Binder design against odorant-binding protein 23

The target is odorant-binding protein 23 from Mirini.

Target sequence: MYVFTVALSFALLNIVFTHPGHFDEDPECRPPHSHRHEEKECCKTPNLFSKNKDEMHELVHKCFEEAGIKKPHHGHHGPPPPGDEPPPPPPPPFHSKNNTKFECVEQCFLKNLELIDEEGDLKIDDFKALVGEKYTGDWASVGSAALEKCLEKTKTEEKESSKCKAGSKHVLLCIARESFINCPASDWTESEVCSDAKERVVKCPDIPPPMNH

Starting minibinder sequence: MTGEEFYDSMSDDGFLDYFLVNMHALGNRPYDSLTPEEQRIADGLAEFADYMWDREDRRRRRR

Structure prediction before any mutation:
């Protein structure tokens, strides 16, 4: 009888599956280079936000400044050098000195999008209204289920060490993942590339799904 | 790709969704721990953010 062995193996599997950082480092949890462009077409997910790119420059400036992220420094942003010298490579984004501040950037965006209150708590009814407005037709049940699951996840995962707790809840990432996983057949592209992408997103916690941009 | 090229290639609809989801998923990890593909995505987001920052600075100076 394998009762003891099965129970021990089950407990070890639960520990592994509940430690999301390890899956982020797993090579199979990263998109294959050759599939990246095709994966963007797998699911035509509704967009939650209607702000155009011109409106974003105010938000980017404001929220990076409030998070204490200084303007990225790179020498190639000015005019190109004279002659035929190639431009320098762009600086690495998301440098390690800035990593912990991006939760505060996300929180600032959520505040300016009126999705958190002055205390930094999620405005649940406003989230429901937004999802209900954007997730229509075949998406309506997908959107409501995704939001319900993701709001419940934020209540059961306590990350009290973050300075910017609303940004640390990852609610937008969670909604994007659930939308992709449960993409309606009418907006899903049937292919081996897309089937592999769905399996990867299901298997690998906290990775972003392929998204159009 | 330059930040201007990134900006010009992006749809008006859906870019904010893309930016917020990917900024969070990649932005809290050390750059050297990212795969080359992840680094390319993160580089594009940084170029876009820098371009948007400079556009806002120019707009404020014209006031």
């Amino acid at each position: 009888m394998y009762v003891f062995t099965v129970a021990l193996s089950f407990a070890l599997l639960n520990i592994v599956f509940t430690h999301p950082g390890h899956f982020d480092e797993d090579p199979e949890c990263r998109p294959p280079h050759s599939h990246r462009h095709e994966e963007k077409e797998c699911c035509k997910t509704p967009n939650l936000f209607s702000k155009n790119k011109d409106e974003m420059h105010e938000l980017v400036h404001k929220c990076f400044e409030e998070a204490g992220i200084k303007k990225p420094h790179h020498g190639h942003h000015g005019p190109p050098p004279p002659g035929d010298e190639p431009p320098p490579p762009p600086p690495p984004p998301f440098h390690s000195k800035n990593n912990t501040k991006f939760e505060c950037v996300e929180q600032c965006f959520l505040k300016n999008l009126e999705l958190i209150d002055e205390e930094g708590d999620l405005k649940i009814d406003d989230f429901k209204a937004l999802v209900g407005e954007k997730y229509t037709g075949d998406w309506a049940s997908v959107g409501s289920a995704a939001l319900e699951k993701c709001l419940e996840k934020t209540k059961t995962e306590e990350k009290e060490s973050s300075k910017c707790k609303a940004g640390s809840k990852h609610v937008l990432l969670c909604i994007a993942r659930e939308s992709f996983i449960n993409c309606p057949a009418s907006d899903w592209t049937e292919s081996e590339v897309c089937s592999d992408a769905k399996e990867r997103v299901v298997k690998c916690p906290d990775i972003p799904p392929p998204m159009n941009h | 790709m330059t930040g201007e090229e990134f900006y010009d290639s992006m749809s008006d609809d859906g870019f904010l969704d893309y930016f917020l989801v990917n900024m969070h998923a990649l932005g809290n990890r050390p750059y050297d721990s990212l795969t080359p593909e992840e680094q390319r995505i993160a580089d594009g987001l940084a170029e876009f953010a820098d371009y948007m920052w400079d556009r806002e600075d120019r707009r404020r100076r014209r006031r």

All structures here are computed, so every effect on binding is a prediction, not a measurement.

Round 1 makes the edit D17->Q, and predicted binding is greatly reduced. In the parent sequence, D17 of binder helix 2 lies against the target's N47 and L48 and hydrogen-bonds to the backbone of target L48 and F49. A short carboxylate is well suited to accepting bonds from a loop's backbone NH groups. Glutamine is longer and neutral, so it may fit poorly, although the variant cannot be placed reliably enough to check.

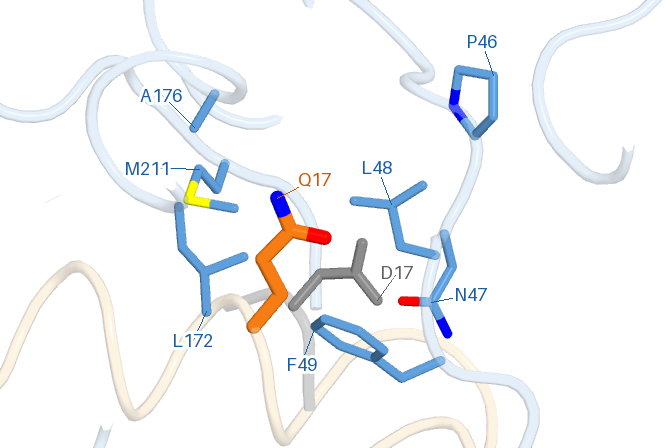
D17->Q beside target N47, L48 and F49, with the old side chain in gray, the new one in orange and target residues in blue. Here and below, any dashes link polar atoms that lie close in one sampled model; the text goes by what most predictions agree on, which may be fewer bonds.

Round 2 tries L16->R, which is predicted to impair binding severely. The binder's L16, also in helix 2, nestles among target F49, K51, M56, F109 and L113. The variant has no dependable bound model, but burying a charge in this mostly nonpolar pocket, near a lysine, is a likely cost.

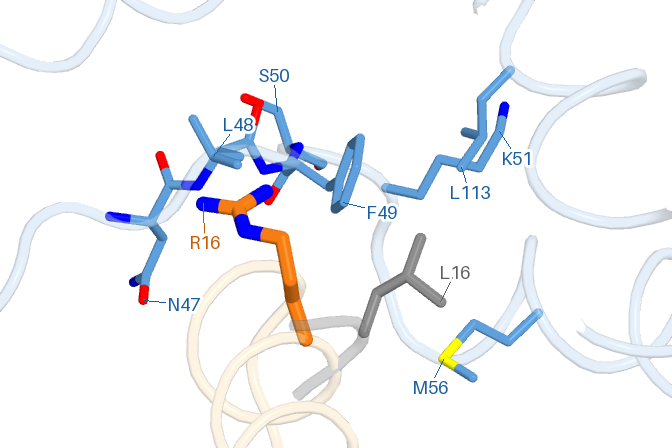
L16->R, overlaid on the parent's pose, near target F49, K51, M56 and L113.

Round 3 combines D8->V and H24->S, and the design ranks better. In binder helix 1, D8 only grazes target K53, and valine makes no lasting contact. In helix 2, H24 rests against target E106 and H170 and hydrogen-bonds to both. Serine keeps bonds to both with less bulk and adds a backbone hydrogen bond involving H170. The binder also repositions, with its Y7 leaving target K53 and its M10 reaching target M56 and H57. A small polar residue may fit position 24 more easily, but neither edit is tested alone. Both enter the parent sequence.

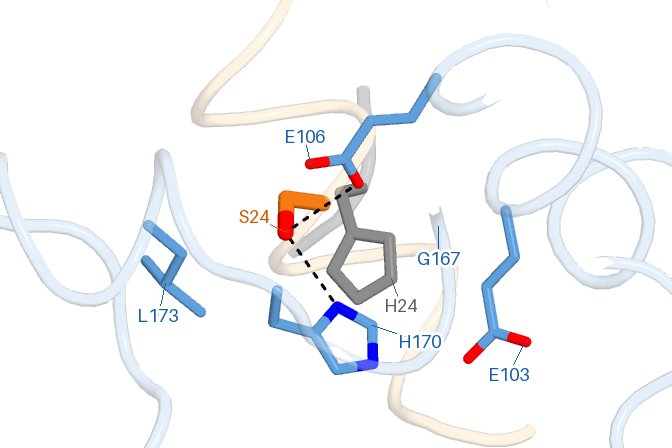
H24->S near target E106, H170 and L173.

Round 4 introduces F15->Q, and the variant ranks far worse. The F15 ring in binder helix 2 lies against target M56. Glutamine touches target H213 instead, and the binder's M10 loses target H57. An aromatic ring pairs well with methionine, and a polar amide is probably a poor substitute.

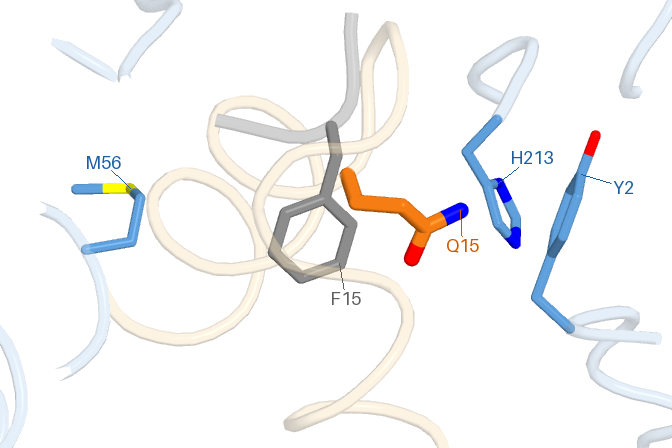
F15->Q with target M56 and H213.

Round 5 pairs D17->A with D32->N, and predicted binding falls sharply. The binder's loop residue D32 has no persistent target contact, whereas alanine at 17 removes the group that bonds to the backbone of target L48 and F49. That makes position 17 the likelier cause, though the edits are not separated and the model of the complex is uncertain.

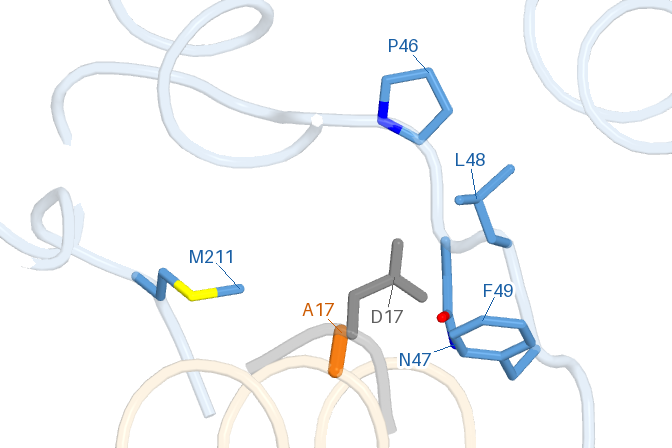
D17->A beside target N47, L48 and F49.

Round 6 tests D17->I, which ranks worse. Isoleucine makes nonpolar contact with target F49, L172 and M211, and the binder moves, but the hydrogen bonds to the loop are gone. The new packing may explain why the penalty is milder than with glutamine. All the replacements are consistent with a preference for aspartate's particular length and charge.

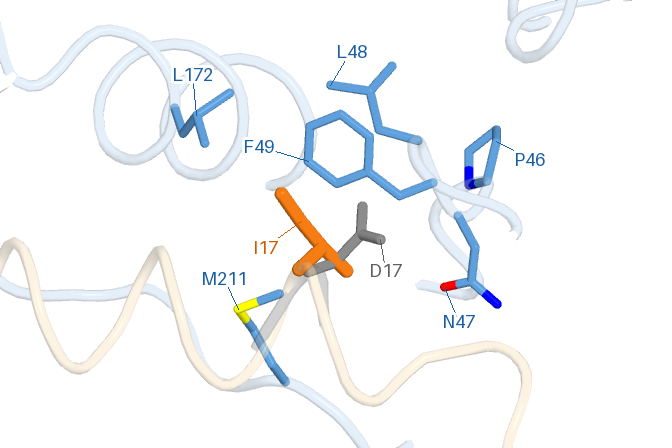
D17->I with target L48, F49, L172 and M211.

Round 7 makes L26->I and R29->L, and together they are predicted to impair binding strongly. L26, in binder helix 2, touches target F102 and makes a backbone hydrogen bond with target N99. Isoleucine keeps neither, perhaps because branching near the backbone changes its fit. In the following loop, leucine at 29 retains arginine's backbone bond with N99 and picks up target H22. The losses at 26 are suggestive, but either edit could be responsible.

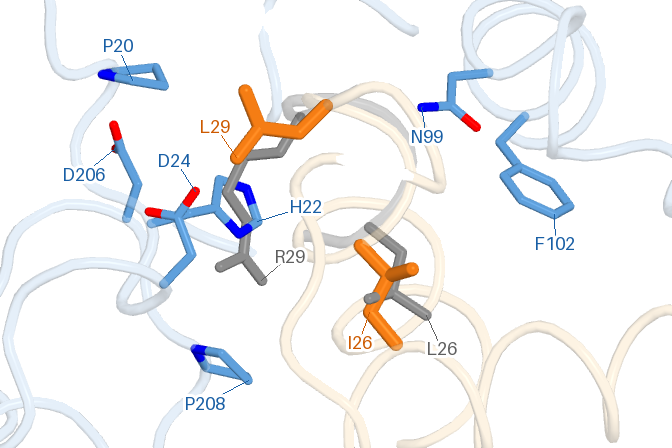
L26->I and R29->L near target H22, D24, N99 and F102.

Round 8 joins Y18->F with M52->R, and predicted binding is reduced. In binder helix 2, phenylalanine keeps tyrosine's contact with target H213. In helix 3, M52 lies against target H57 and V60, while arginine retains only H57. The binder shifts, and its F48 loses target F64. A charged side chain plausibly suits the valine surface less well, although removing the tyrosine hydroxyl may also matter.

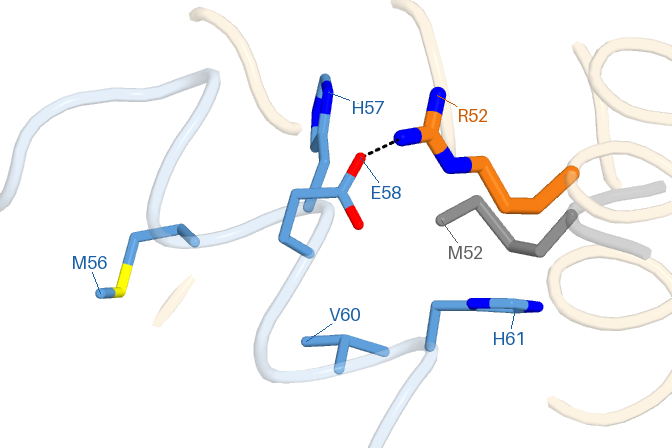
M52->R near target H57 and V60.

Round 9 makes the edit N28->M, which is predicted to improve binding. N28, in binder helix 2, hydrogen-bonds to target H170 and D206. Methionine gives up those bonds and lies against both residues. Exposed hydrogen bonds compete with water, so a flexible side chain that covers the surface may be worth more. The binder also resettles, with its Y7 engaging target K53 and D54 and its M10 losing several contacts, so the benefit need not be purely local. M28 joins the parent sequence.

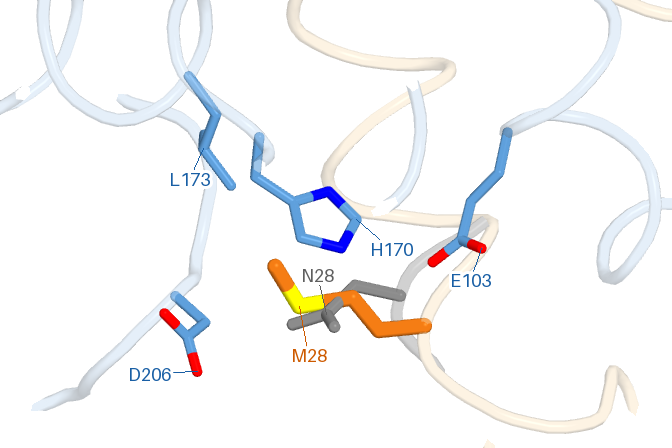
N28->M with target H170 and D206.

Round 10 tries R29->W, and the design ranks far worse. R29 contributes a backbone hydrogen bond with target N99, which tryptophan could in principle keep, and the variant yields no trustworthy complex. The contacts therefore do not explain the result. Both replacements tried here remove a positive charge near target D24, which is one possible reason.

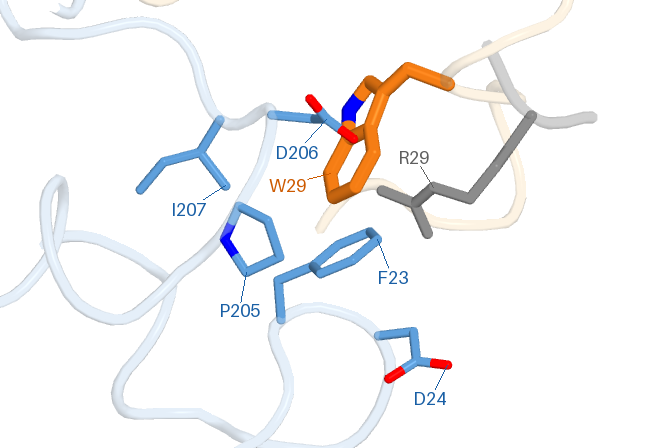
R29->W, overlaid on the parent's pose, near target F23, D24 and D206.

Round 11 combines M23->F and W53->F, with a large drop in predicted binding. In binder helix 2, phenylalanine at 23 keeps methionine's contacts with target F102 and V105 and adds F94. In helix 3, the smaller ring at 53 keeps target H61 and K71 but trades E65 and F94 for F64. The binder moves, separating its L16 from target F109 and its V21 from target L172. A rigid ring at 23 might pry helix 2 out of position, but this pair alone cannot show that.

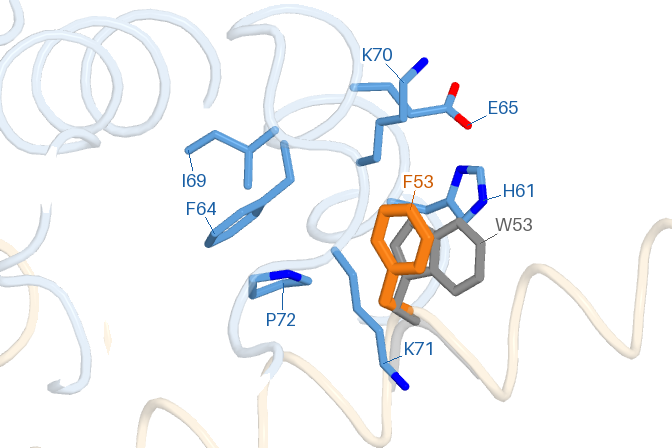
W53->F near target H61, F64, E65 and K71.

Round 12 makes V8->A and V21->A, and predicted binding is much reduced. The binder's V8 merely brushes target K53, while its V21, in helix 2, sits among target L172, L173, A176 and M211. Shrinking V21 would probably leave a gap in that hydrophobic patch. This remains an inference, since the edits come together and the variant's placement is unresolved.

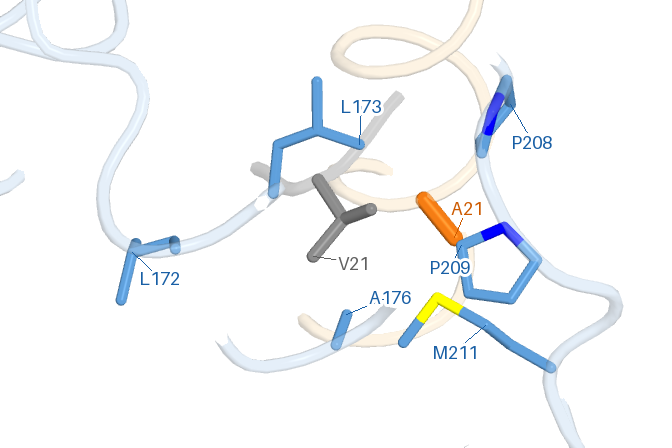
V21->A, overlaid on the parent's pose, among target L172, L173, A176 and M211.

Round 13 pairs E37->R with A49->H, both in binder helix 3, and the result ranks far worse. E37 forms a salt bridge with target R36, and arginine puts a positive charge beside that residue instead. A49 fits against target F64 and F94, while the larger, more polar histidine keeps only F64. The binder also shifts. Repulsion and crowding are both plausible, and their shares are unknown.

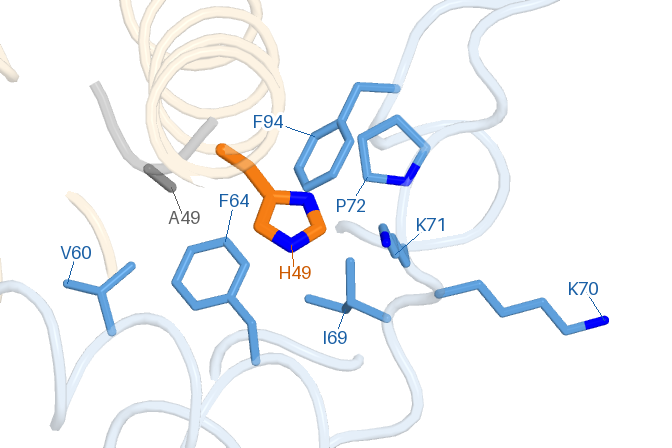
A49->H near target V60, F64 and F94.

Round 14 combines W53->F and R55->L in binder helix 3, and predicted binding is improved. Phenylalanine keeps tryptophan's contacts with target H61 and E65 and exchanges K71 and F94 for F64 and K70. Leucine at 55 gives up a salt bridge with target D54 and only skims target H57, while the binder's M10 regains target K53, M56 and H57. The smaller ring may sit better against F64, though neither edit is isolated. Because W53->F also appears in round 11, suspicion there falls more on M23->F. Both of this round's edits are carried forward.

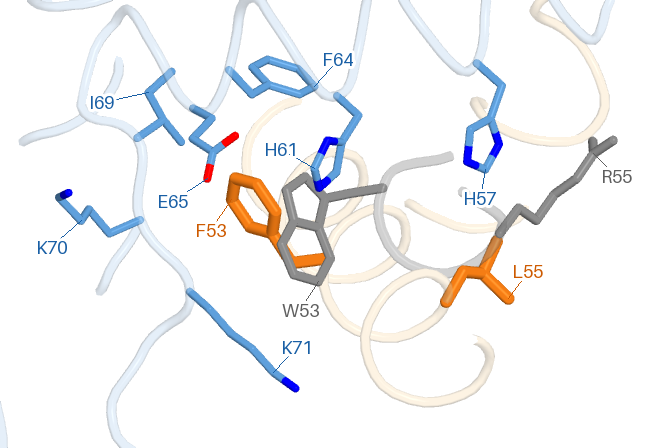
W53->F and R55->L near target H57, H61, F64, E65 and K70.

Round 15 makes M28->S and F53->W, which are predicted to impair binding markedly. Serine at 28 loses methionine's packing against target H170 and D206, and only grazes H170 and E103. Tryptophan at 53 reaches target K71 and P72 but loses F64. The binder's R29 also loses a salt bridge with target D24. The result agrees with rounds 9 and 14 without separating the two positions.

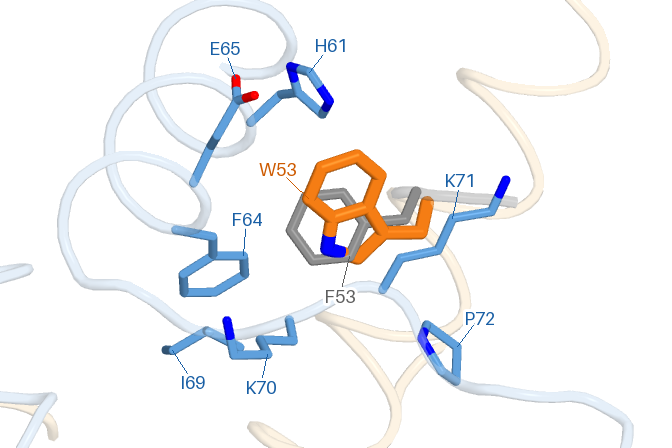
F53->W with target F64, K70, K71 and P72.

The best design is the one from round 14. It carries D8->V, H24->S, N28->M, W53->F and R55->L, ranks far better than the start, and has a confidently predicted interface.

Final sequence: MTGEEFYVSMSDDGFLDYFLVNMSALGMRPYDSLTPEEQRIADGLAEFADYMFDLEDRRRRRR

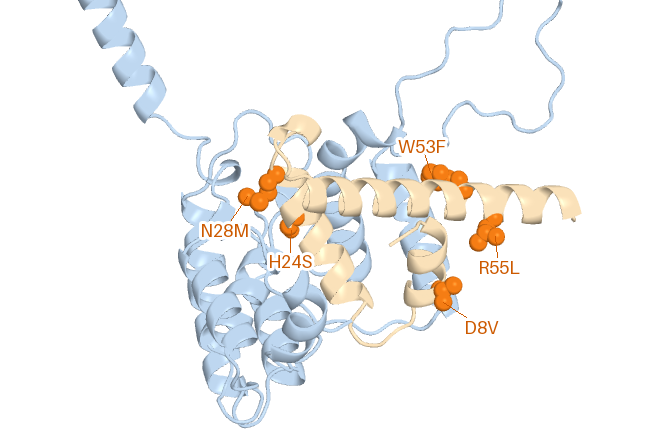
The final complex, with the target in pale blue, the binder in pale orange and side chains that differ from the start as orange spheres.

The predictions favor a binder whose helix 2 presents a hydrophobic face with a few well-placed polar groups. The clearest preferences, from single edits, are for binder D17 at the backbone of target L48 and F49, binder F15 against target M56, and binder L16 in the pocket of target F49, M56 and F109. They also favor methionine at binder position 28, over target H170 and D206, and arginine at 29, near target D24. Binder F19 and L20 extend the hydrophobic face in the model but are untested.

Paired edits give more tentative support to binder V21 against target L173, A176 and M211, binder M23 and L26 against target F102, and a small polar residue at 24 beside target E106. In helix 3, they favor an acid at 37 facing target R36, methionine at 52 against target V60, and a small residue at 49 and phenylalanine at 53 against target F64. The changes to avoid, by these predictions, are replacing the binder's D17, putting polar or charged groups on the nonpolar patches, shrinking or enlarging side chains that already fit, and setting a positive charge against target R36.